# Substitutions in a minibinder against an HTH marR-type domain-containing protein

The target is an HTH marR-type domain-containing protein from Actinomycetes.

Target sequence: MDDGLADLLHRVVMLLGENARRRTEDTDGLTYSQIRLLGTLEEIEPATQHRLAQALSVSDPAISRALRPLEADGLVQIAVDPEHARRRLVRLTEVGRKAFHAAGKPLYDEFRAGLIAAGFPYERYLEDTLRLAEILSPDQGTRR

Starting binder sequence: MSFFEGLSPEERKYVIKALLINLHMEYLEEQRRRGKISEEEFEREFGFYFFRFIRILERLARRR

Here is the predicted structure of the unmutated complex.
Amino acid sequence: MDDGLADLLHRVVMLLGENARRRTEDTDGLTYSQIRLLGTLEEIEPATQHRLAQALSVSDPAISRALRPLEADGLVQIAVDPEHARRRLVRLTEVGRKAFHAAGKPLYDEFRAGLIAAGFPYERYLEDTLRLAEILSPDQGTRR
Amino acid sequence: MSFFEGLSPEERKYVIKALLINLHMEYLEEQRRRGKISEEEFEREFGFYFFRFIRILERLARRR
């Protein structure tokens, strides 16, 4: 593998992460923080607020404050755990899941367009990534 | 593969996963353009993969 190509792929991954953070300041719908919370919740639900706070690397009070508008908008549901009366469990609602999924495409379009506008060689990046996937494919080389 | 030099085994796994998810999202857009999946299926699948992609990128950016 060419060292220049490996460096480029690594840089692209890091730039995509930085671009995602920056978009929070320009979003009119769900904020980037809300999208992170809902996506994390989809992976670990049902979850206590404490577990969700740890997964997002924020404090328990910060998660509690972030959940209020989401619950008020019907995107999450918070209920007392019937087995542990002092414990509360958070779940996505179906409305929340659909809203979270629908937010992905516009955000991806903005990130991709921003990279292309900045001169990132996106087409070459995809071609090289596809070749990597083919190299790693278990189907290569043996059909007898 | 010098590309992975300086990354822990855990980081290498996440880098590979992020790249493959990115490729899969481009594939989903092609499938929608070709009419192979519905708009509802596209939004669900794309949303699912996009946010896992972003989460992986954030993890890689925050570790070092």
């Amino acid at each position: 593998m060419d060292d220049g190509l490996a460096d480029l792929l690594h840089r692209v991954v890091m730039l995509l992460g930085e671009n995602a953070r920056r978009r929070t300041e320009d979003t009119d719908g769900l904020t980037y923080s809300q999208i992170r919370l809902l996506g994390t919740l989809e992976e670990i639900e049902p979850a206590t607020q404490h577990r969700l706070a740890q997964a997002l690397s924020v404090s328990d009070p910060a998660i509690s404050r972030a959940l209020r508008p989401l619950e008020a908008d019907g995107l999450v549901q918070i209920a007392v755990d019937p087995e542990h009366a002092r414990r509360r469990l958070v779940r996505l609602t179906e409305v929340g899941r659909k809203a979270f999924h629908a937010a992905g495409k516009p955000l991806y379009d903005e990130f991709r367009a921003g990279l292309i506008a900045a001169g990132f060689p996106y087409e070459r990046y995809l071609e090289d990534t596809l070749r990597l996937a083919e190299i790693l494919s278990p189907d290569q080389g043996t059909r007898r | 593969m010098s590309f992975f030099e300086g990354l822990s085994p855990e980081e290498r796994k996440y880098v590979i996963k992020a790249l493959l998810i990115n490729l899969h999202m481009e594939y989903l857009e092609e499938q929608r353009r070709r009419g192979k999946i519905s708009e509802e299926e596209f939004e669900r699948e794309f949303g699912f993969y996009f946010f896992r992609f972003i989460r992986i990128l954030e993890r890689l950016a925050r570790r070092r």

All structures and effects on binding described here are inferred by computation, not observed in experiments.

## Round 1: G47->A + F51->H

G47->A + F51->H, in the binder's second helix, is predicted to be beneficial. The glycine only grazes target F100 and H101, whereas alanine's methyl group rests against both. H51 keeps the phenylalanine's contact with target F100, adds G39 and T40, and hydrogen-bonds to R36. Fuller packing, the polar ring or both may be responsible. The pair is carried forward in the running best.

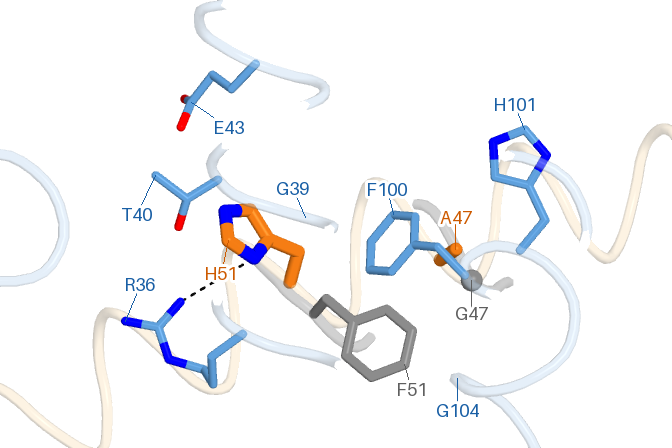
G47->A + F51->H near target R36, G39, T40, F100 and H101, with old side chains gray, new ones orange and target residues blue. Each close-up shows one of several predicted models, with close polar atoms joined by dashes; the discussion ignores those that don't recur across predictions.

## Round 2: M1->N + A47->F

M1->N + A47->F is predicted to be strongly deleterious and is dropped. No reliable complex emerges, so the new contacts are unknown. Binder M1 hardly reaches the target, but A47 lies against target F100 and H101, where a phenyl ring may not fit.

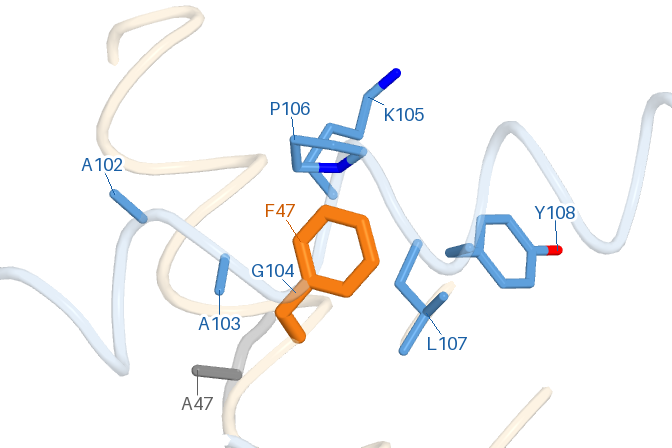
A47->F laid onto the earlier pose, near target G104, K105 and Y108.

## Round 3: F50->L + I54->Y

The prediction for F50->L + I54->Y is strongly deleterious, with no dependable binding mode. In the running best, F50 meets target G104, L107 and Y108, while I54 meets target Y32 and R36. Leucine may underfill the first site, or tyrosine crowd the second. Neither is kept.

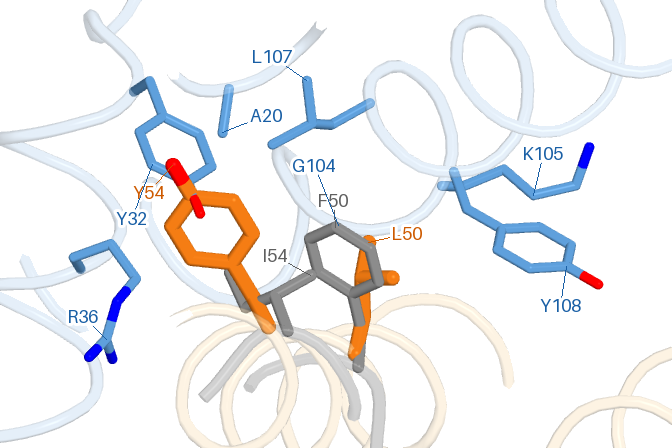
F50->L + I54->Y overlaid on the earlier pose, beside target Y32, R36, L107 and Y108.

## Round 4: E43->F + A47->R

E43->F + A47->R is expected to be strongly deleterious, and the running best stands. Binder E43 normally touches target H101 and A102, next to the patch that binder A47 covers. The variant cannot be placed with confidence, but crowding at position 47 would fit both this result and round 2.

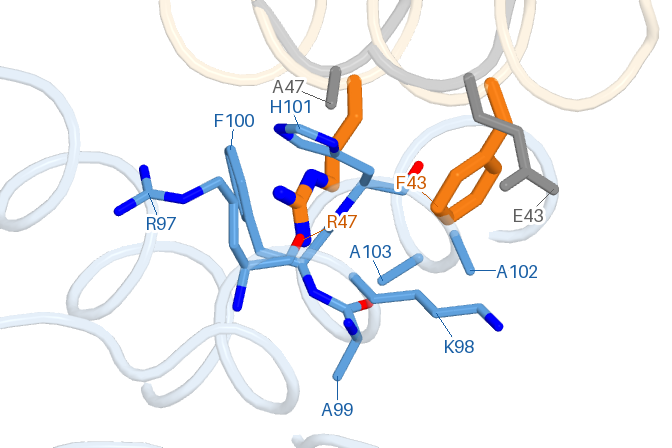
E43->F + A47->R on the earlier pose, facing target F100, H101 and A102.

## Round 5: E29->R + I54->V

Together, E29->R + I54->V are predicted to be strongly deleterious and are discarded. E29, in the first helix, forms salt bridges with target K105 and R112. Arginine could repel both, despite the acidic target D109 nearby, while valine trims the side chain facing target Y32 and R36. Without a trustworthy model, both explanations remain open.

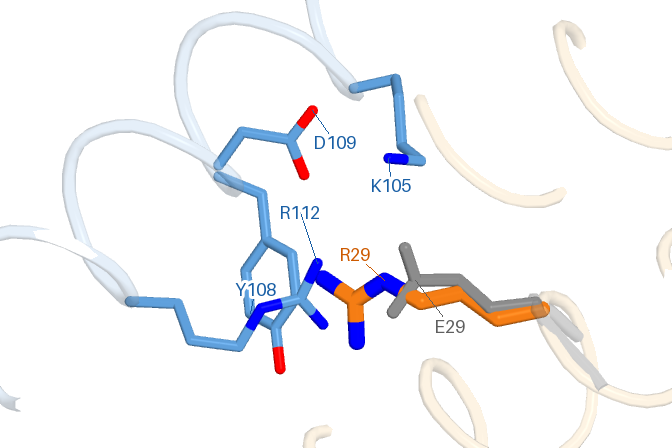
E29->R superimposed on the earlier pose, near target K105, D109 and R112.

## Round 6: E26->Q + A47->G

A strongly deleterious effect is predicted for E26->Q + A47->G, which yields no convincing complex and is set aside. Binder E26 hydrogen-bonds to target Y108 and Y122 and pairs with R112. Glutamine can hydrogen-bond but cannot form that salt bridge. Because the starting design docks with G47, the lost charge is the likelier cause, though it is not isolated.

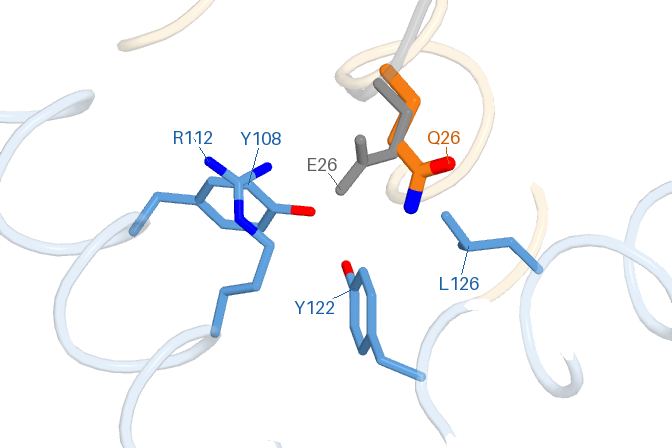
E26->Q on the earlier pose, among target Y108, R112, Y122 and L126.

## Round 7: F3->W + R55->K

F3->W + R55->K is predicted to be strongly beneficial. In the binder's N-terminal loop, F3 has no persistent partner, but the larger tryptophan lies against target H10, and neighboring binder F4 gains target M1 and A6. On the second helix, R55's salt bridge to target E43 gives way to packing between K55 and target R36.

The indole plausibly anchors a loose end, outweighing losses such as binder E58's hydrogen bond to target Y32, although lysine may also contribute. Both substitutions join the running best.

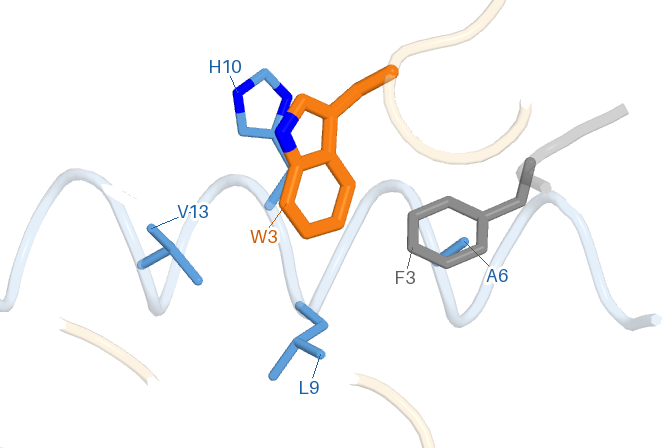
F3->W near target A6, L9, H10 and V13, with the old binder laid onto the new pose.

## Round 8: I16->A + E43->D

I16->A + E43->D is computed to be strongly deleterious and is not retained. Binder D43 touches target H101 just as the glutamate does. Alanine, however, loses I16's contact with target M1, and binder F4 and L20 lose target M1 and A133, respectively. This suggests that I16 supports the packing around it.

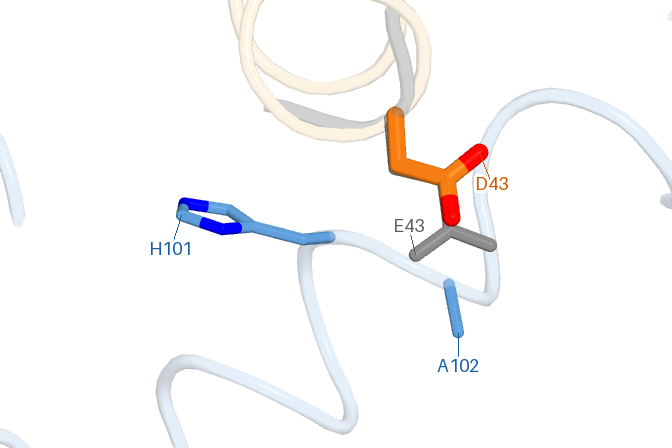
Binder E43->D beside target H101 and A102.

## Round 9: L23->I + F50->T

For L23->I + F50->T, the predicted effect is strongly deleterious. The binder shifts: position 23 keeps target T129 but exchanges L130 for Y122, Y125 and L126. T50 hydrogen-bonds to target Y108 but gives up the ring's contacts with I35, G104 and L107, and binder W3 leaves target H10. The new polar bonds apparently cannot replace the lost packing, and the running best is unchanged.

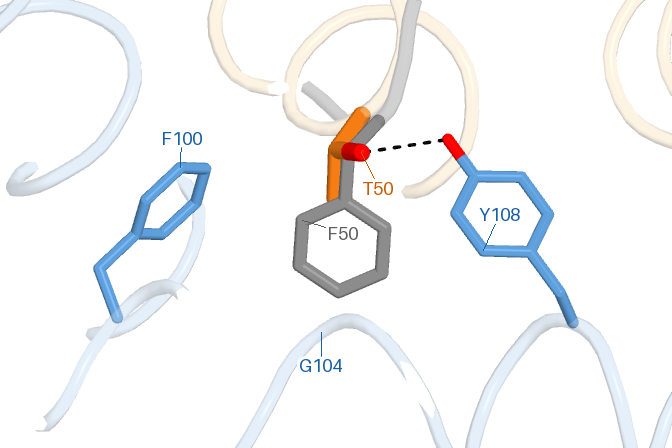
F50->T near target F100, G104 and Y108, with the old binder laid onto the new pose.

## Round 10: I21->E + E26->G

I21->E + E26->G is predicted to be strongly deleterious, leaves the binder's placement uncertain, and is dropped. I21 has no lasting target contact, whereas E26 links target Y108, R112 and Y122. Glycine removes that side chain and may also destabilize the helix.

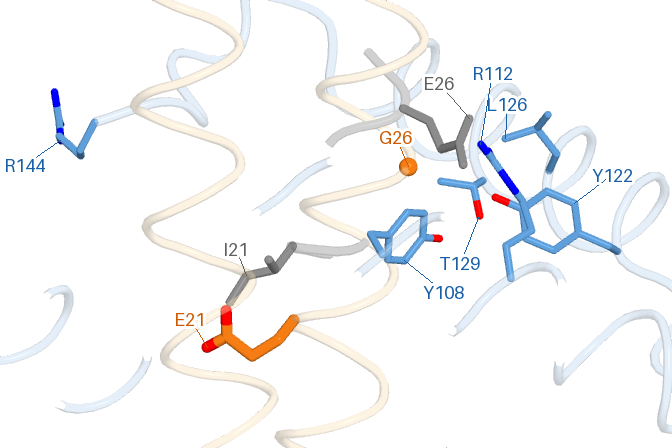
I21->E + E26->G with target Y108, R112, Y122 and L126.

## Round 11: I16->L + F46->Y

The pair I16->L + F46->Y is expected to be strongly deleterious and is rejected. Leucine changes the branching beside target M1, and tyrosine adds a hydroxyl to a ring lying on target G104, K105 and Y108. No reliable structure results, and the old contacts do not explain so large an effect.

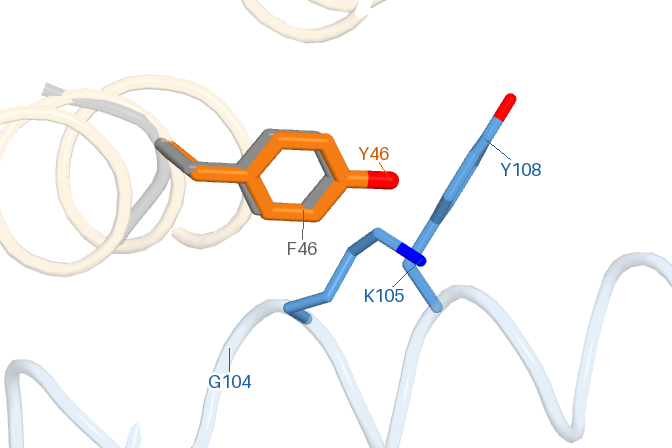
F46->Y overlaid on the earlier pose, against target G104, K105 and Y108.

## Round 12: F50->A + E58->R

F50->A + E58->R is strongly deleterious in prediction, with no credible docking, so the running best remains. Alanine removes the ring spanning target I35, G104, L107 and Y108. Binder E58 sits against target R36, where a second arginine could be repelled.

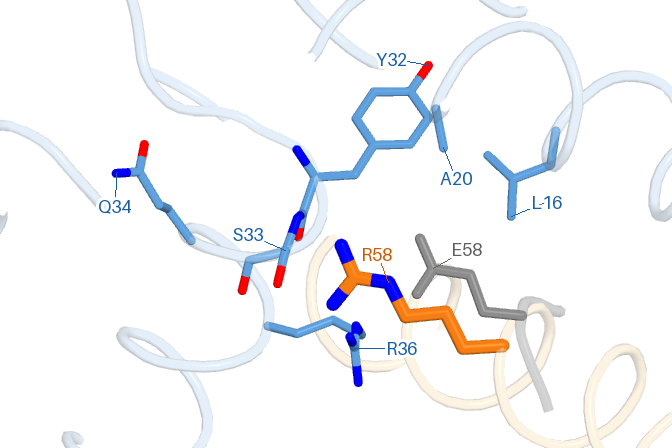
E58->R on the earlier pose, near target Y32 and R36.

## Round 13: R44->L + L57->Y

R44->L + L57->Y is predicted to be strongly deleterious and goes no further. At opposite ends of the second helix, R44 leans on target H101 and L57 on target L16. Tyrosine may be too large for the latter site, but the variant's geometry is too uncertain to tell.

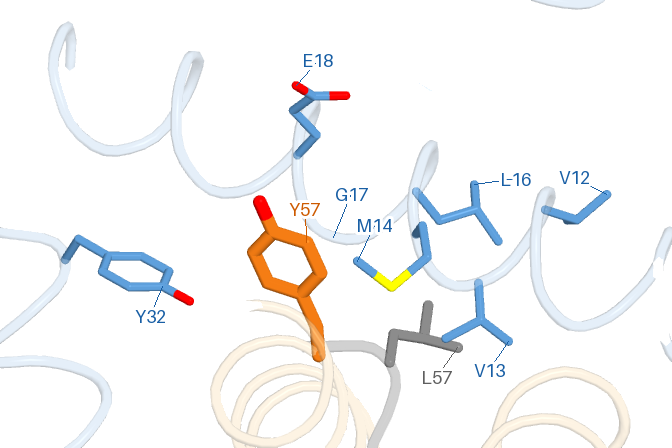
L57->Y near target V13, L16, G17 and Y32.

## Round 14: I16->F + N22->W

The computed effect of I16->F + N22->W is strongly deleterious. N22 hydrogen-bonds to target Y108, Y122 and Y125. Tryptophan reaches farther, to target V12, F111 and L115, but keeps only the bond to Y108. Meanwhile, binder F16 and F4 lose target M1. Added hydrophobic contact seems not to repay these losses, and neither substitution is kept.

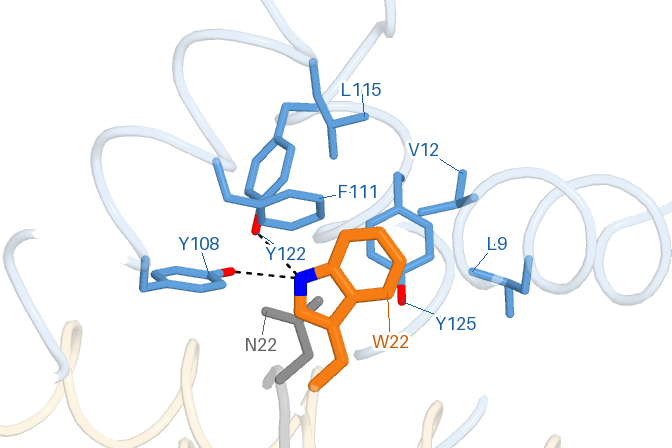
N22->W among target V12, Y108, F111, L115, Y122 and Y125.

## Round 15: E43->V + F50->T

E43->V + F50->T is predicted to be strongly deleterious, gives no well-defined complex, and is discarded. Valine replaces the glutamate beside target H101, and threonine again removes the ring beside target L107 and Y108. Both new residues are beta-branched, which may also weaken the second helix.

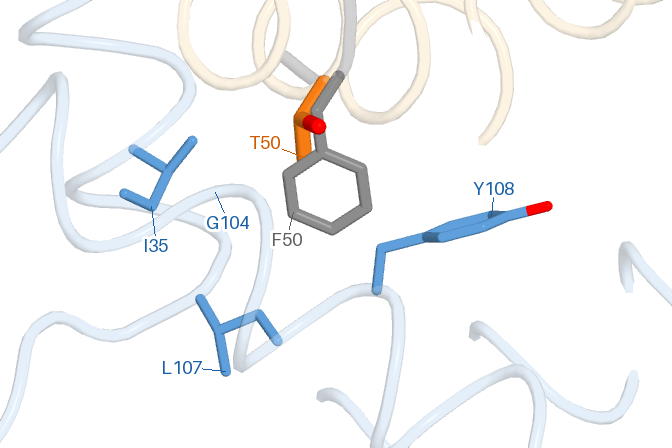
F50->T on the earlier pose, facing target I35, G104, L107 and Y108.

## Round 16: L23->Y + F50->Y

With L23->Y + F50->Y, the prediction is strongly deleterious and the bound arrangement unresolved. Tyrosine may be too bulky where L23 meets target T129 and L130, or its hydroxyl may be costly to bury at position 50, near target I35 and L107. The running best holds.

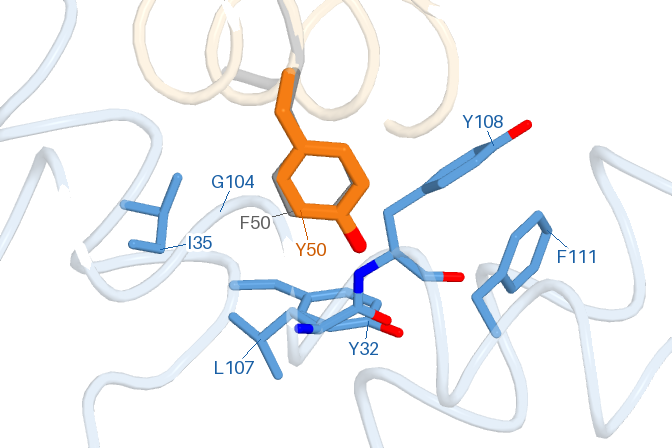
F50->Y superimposed on the earlier pose, among target I35, L107, Y108 and F111.

## Round 17: W3->F + I54->V

W3->F + I54->V is expected to be strongly deleterious and is not adopted. F3 loses target H10 and only skims D2, A6 and L9. V54 retains target Y32 and R36 but no longer reaches L16 or I35. Each smaller side chain sheds packing, so both may contribute.

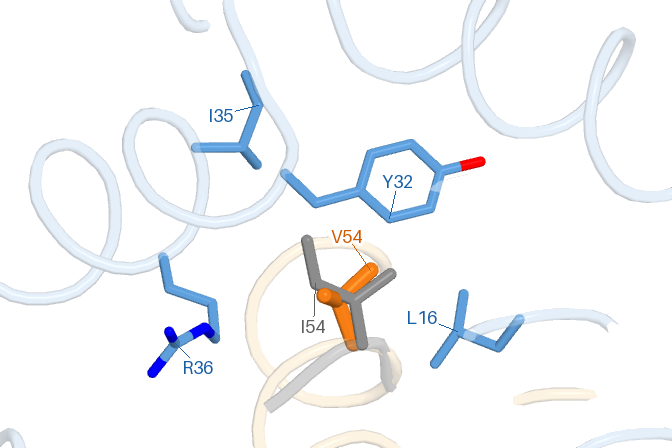
I54->V beside target L16, Y32, I35 and R36.

## Round 18: W3->F + H51->F

W3->F + H51->F is predicted to be strongly deleterious and is dropped. F3 touches target L5 instead of H10, and binder F4 loses target M1 and A6. F51 still covers target G39 and F100 but cannot make the hydrogen bond that H51 forms with target E43 in the running best. Either loss could matter.

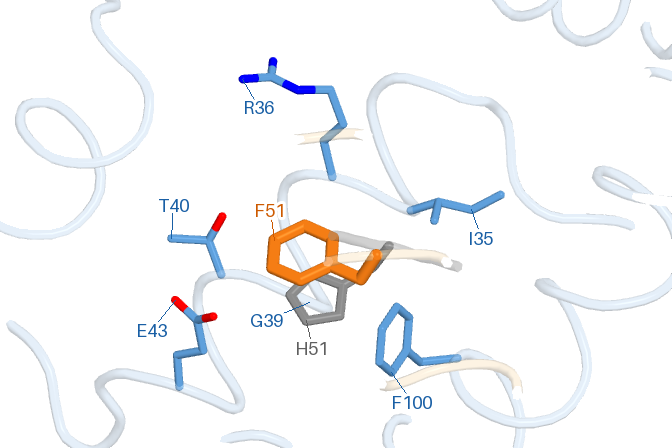
H51->F near target R36, G39, T40, E43 and F100.

## The resulting design: F3->W + G47->A + F51->H + R55->K

The best design overall combines rounds 1 and 7, and its substitutions together are predicted to be strongly beneficial relative to the start.

Final binder sequence: MSWFEGLSPEERKYVIKALLINLHMEYLEEQRRRGKISEEEFEREFAFYFHRFIKILERLARRR

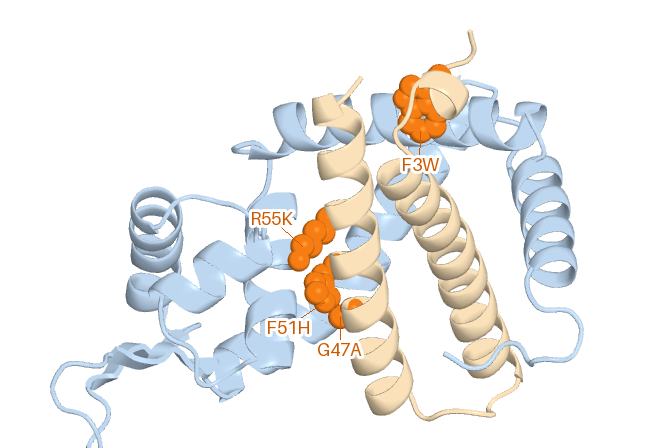
The whole final complex, with the target pale blue, the binder pale orange and the side chains that differ from the start as orange spheres.

The predictions favor two closely fitted helices and an anchored N-terminal loop, although paired substitutions make each single-position preference an inference. At the loop, they favor tryptophan at position 3 against target H10, with binder F4 and the first helix's I16 around target M1.

On the first helix, they favor a compact hydrogen-bonding residue at 22 for target Y108, Y122 and Y125, leucine at 23 for target T129 and L130, and glutamates at 26 and 29 for the basic patch formed by target K105 and R112.

On the second helix, they favor phenylalanines at 46 and 50 around target G104 and Y108, a small alanine at 47 against target F100 and H101, and a polar histidine ring at 51 within reach of target E43. Aliphatic I54 and L57 cover target L16.

The predictions argue against bulk at 47, against shrinking or hydroxylating F50, against trimming positions 3, 16 or 54, and against removing the acidic charges or trading N22's hydrogen bonds for more hydrophobic surface.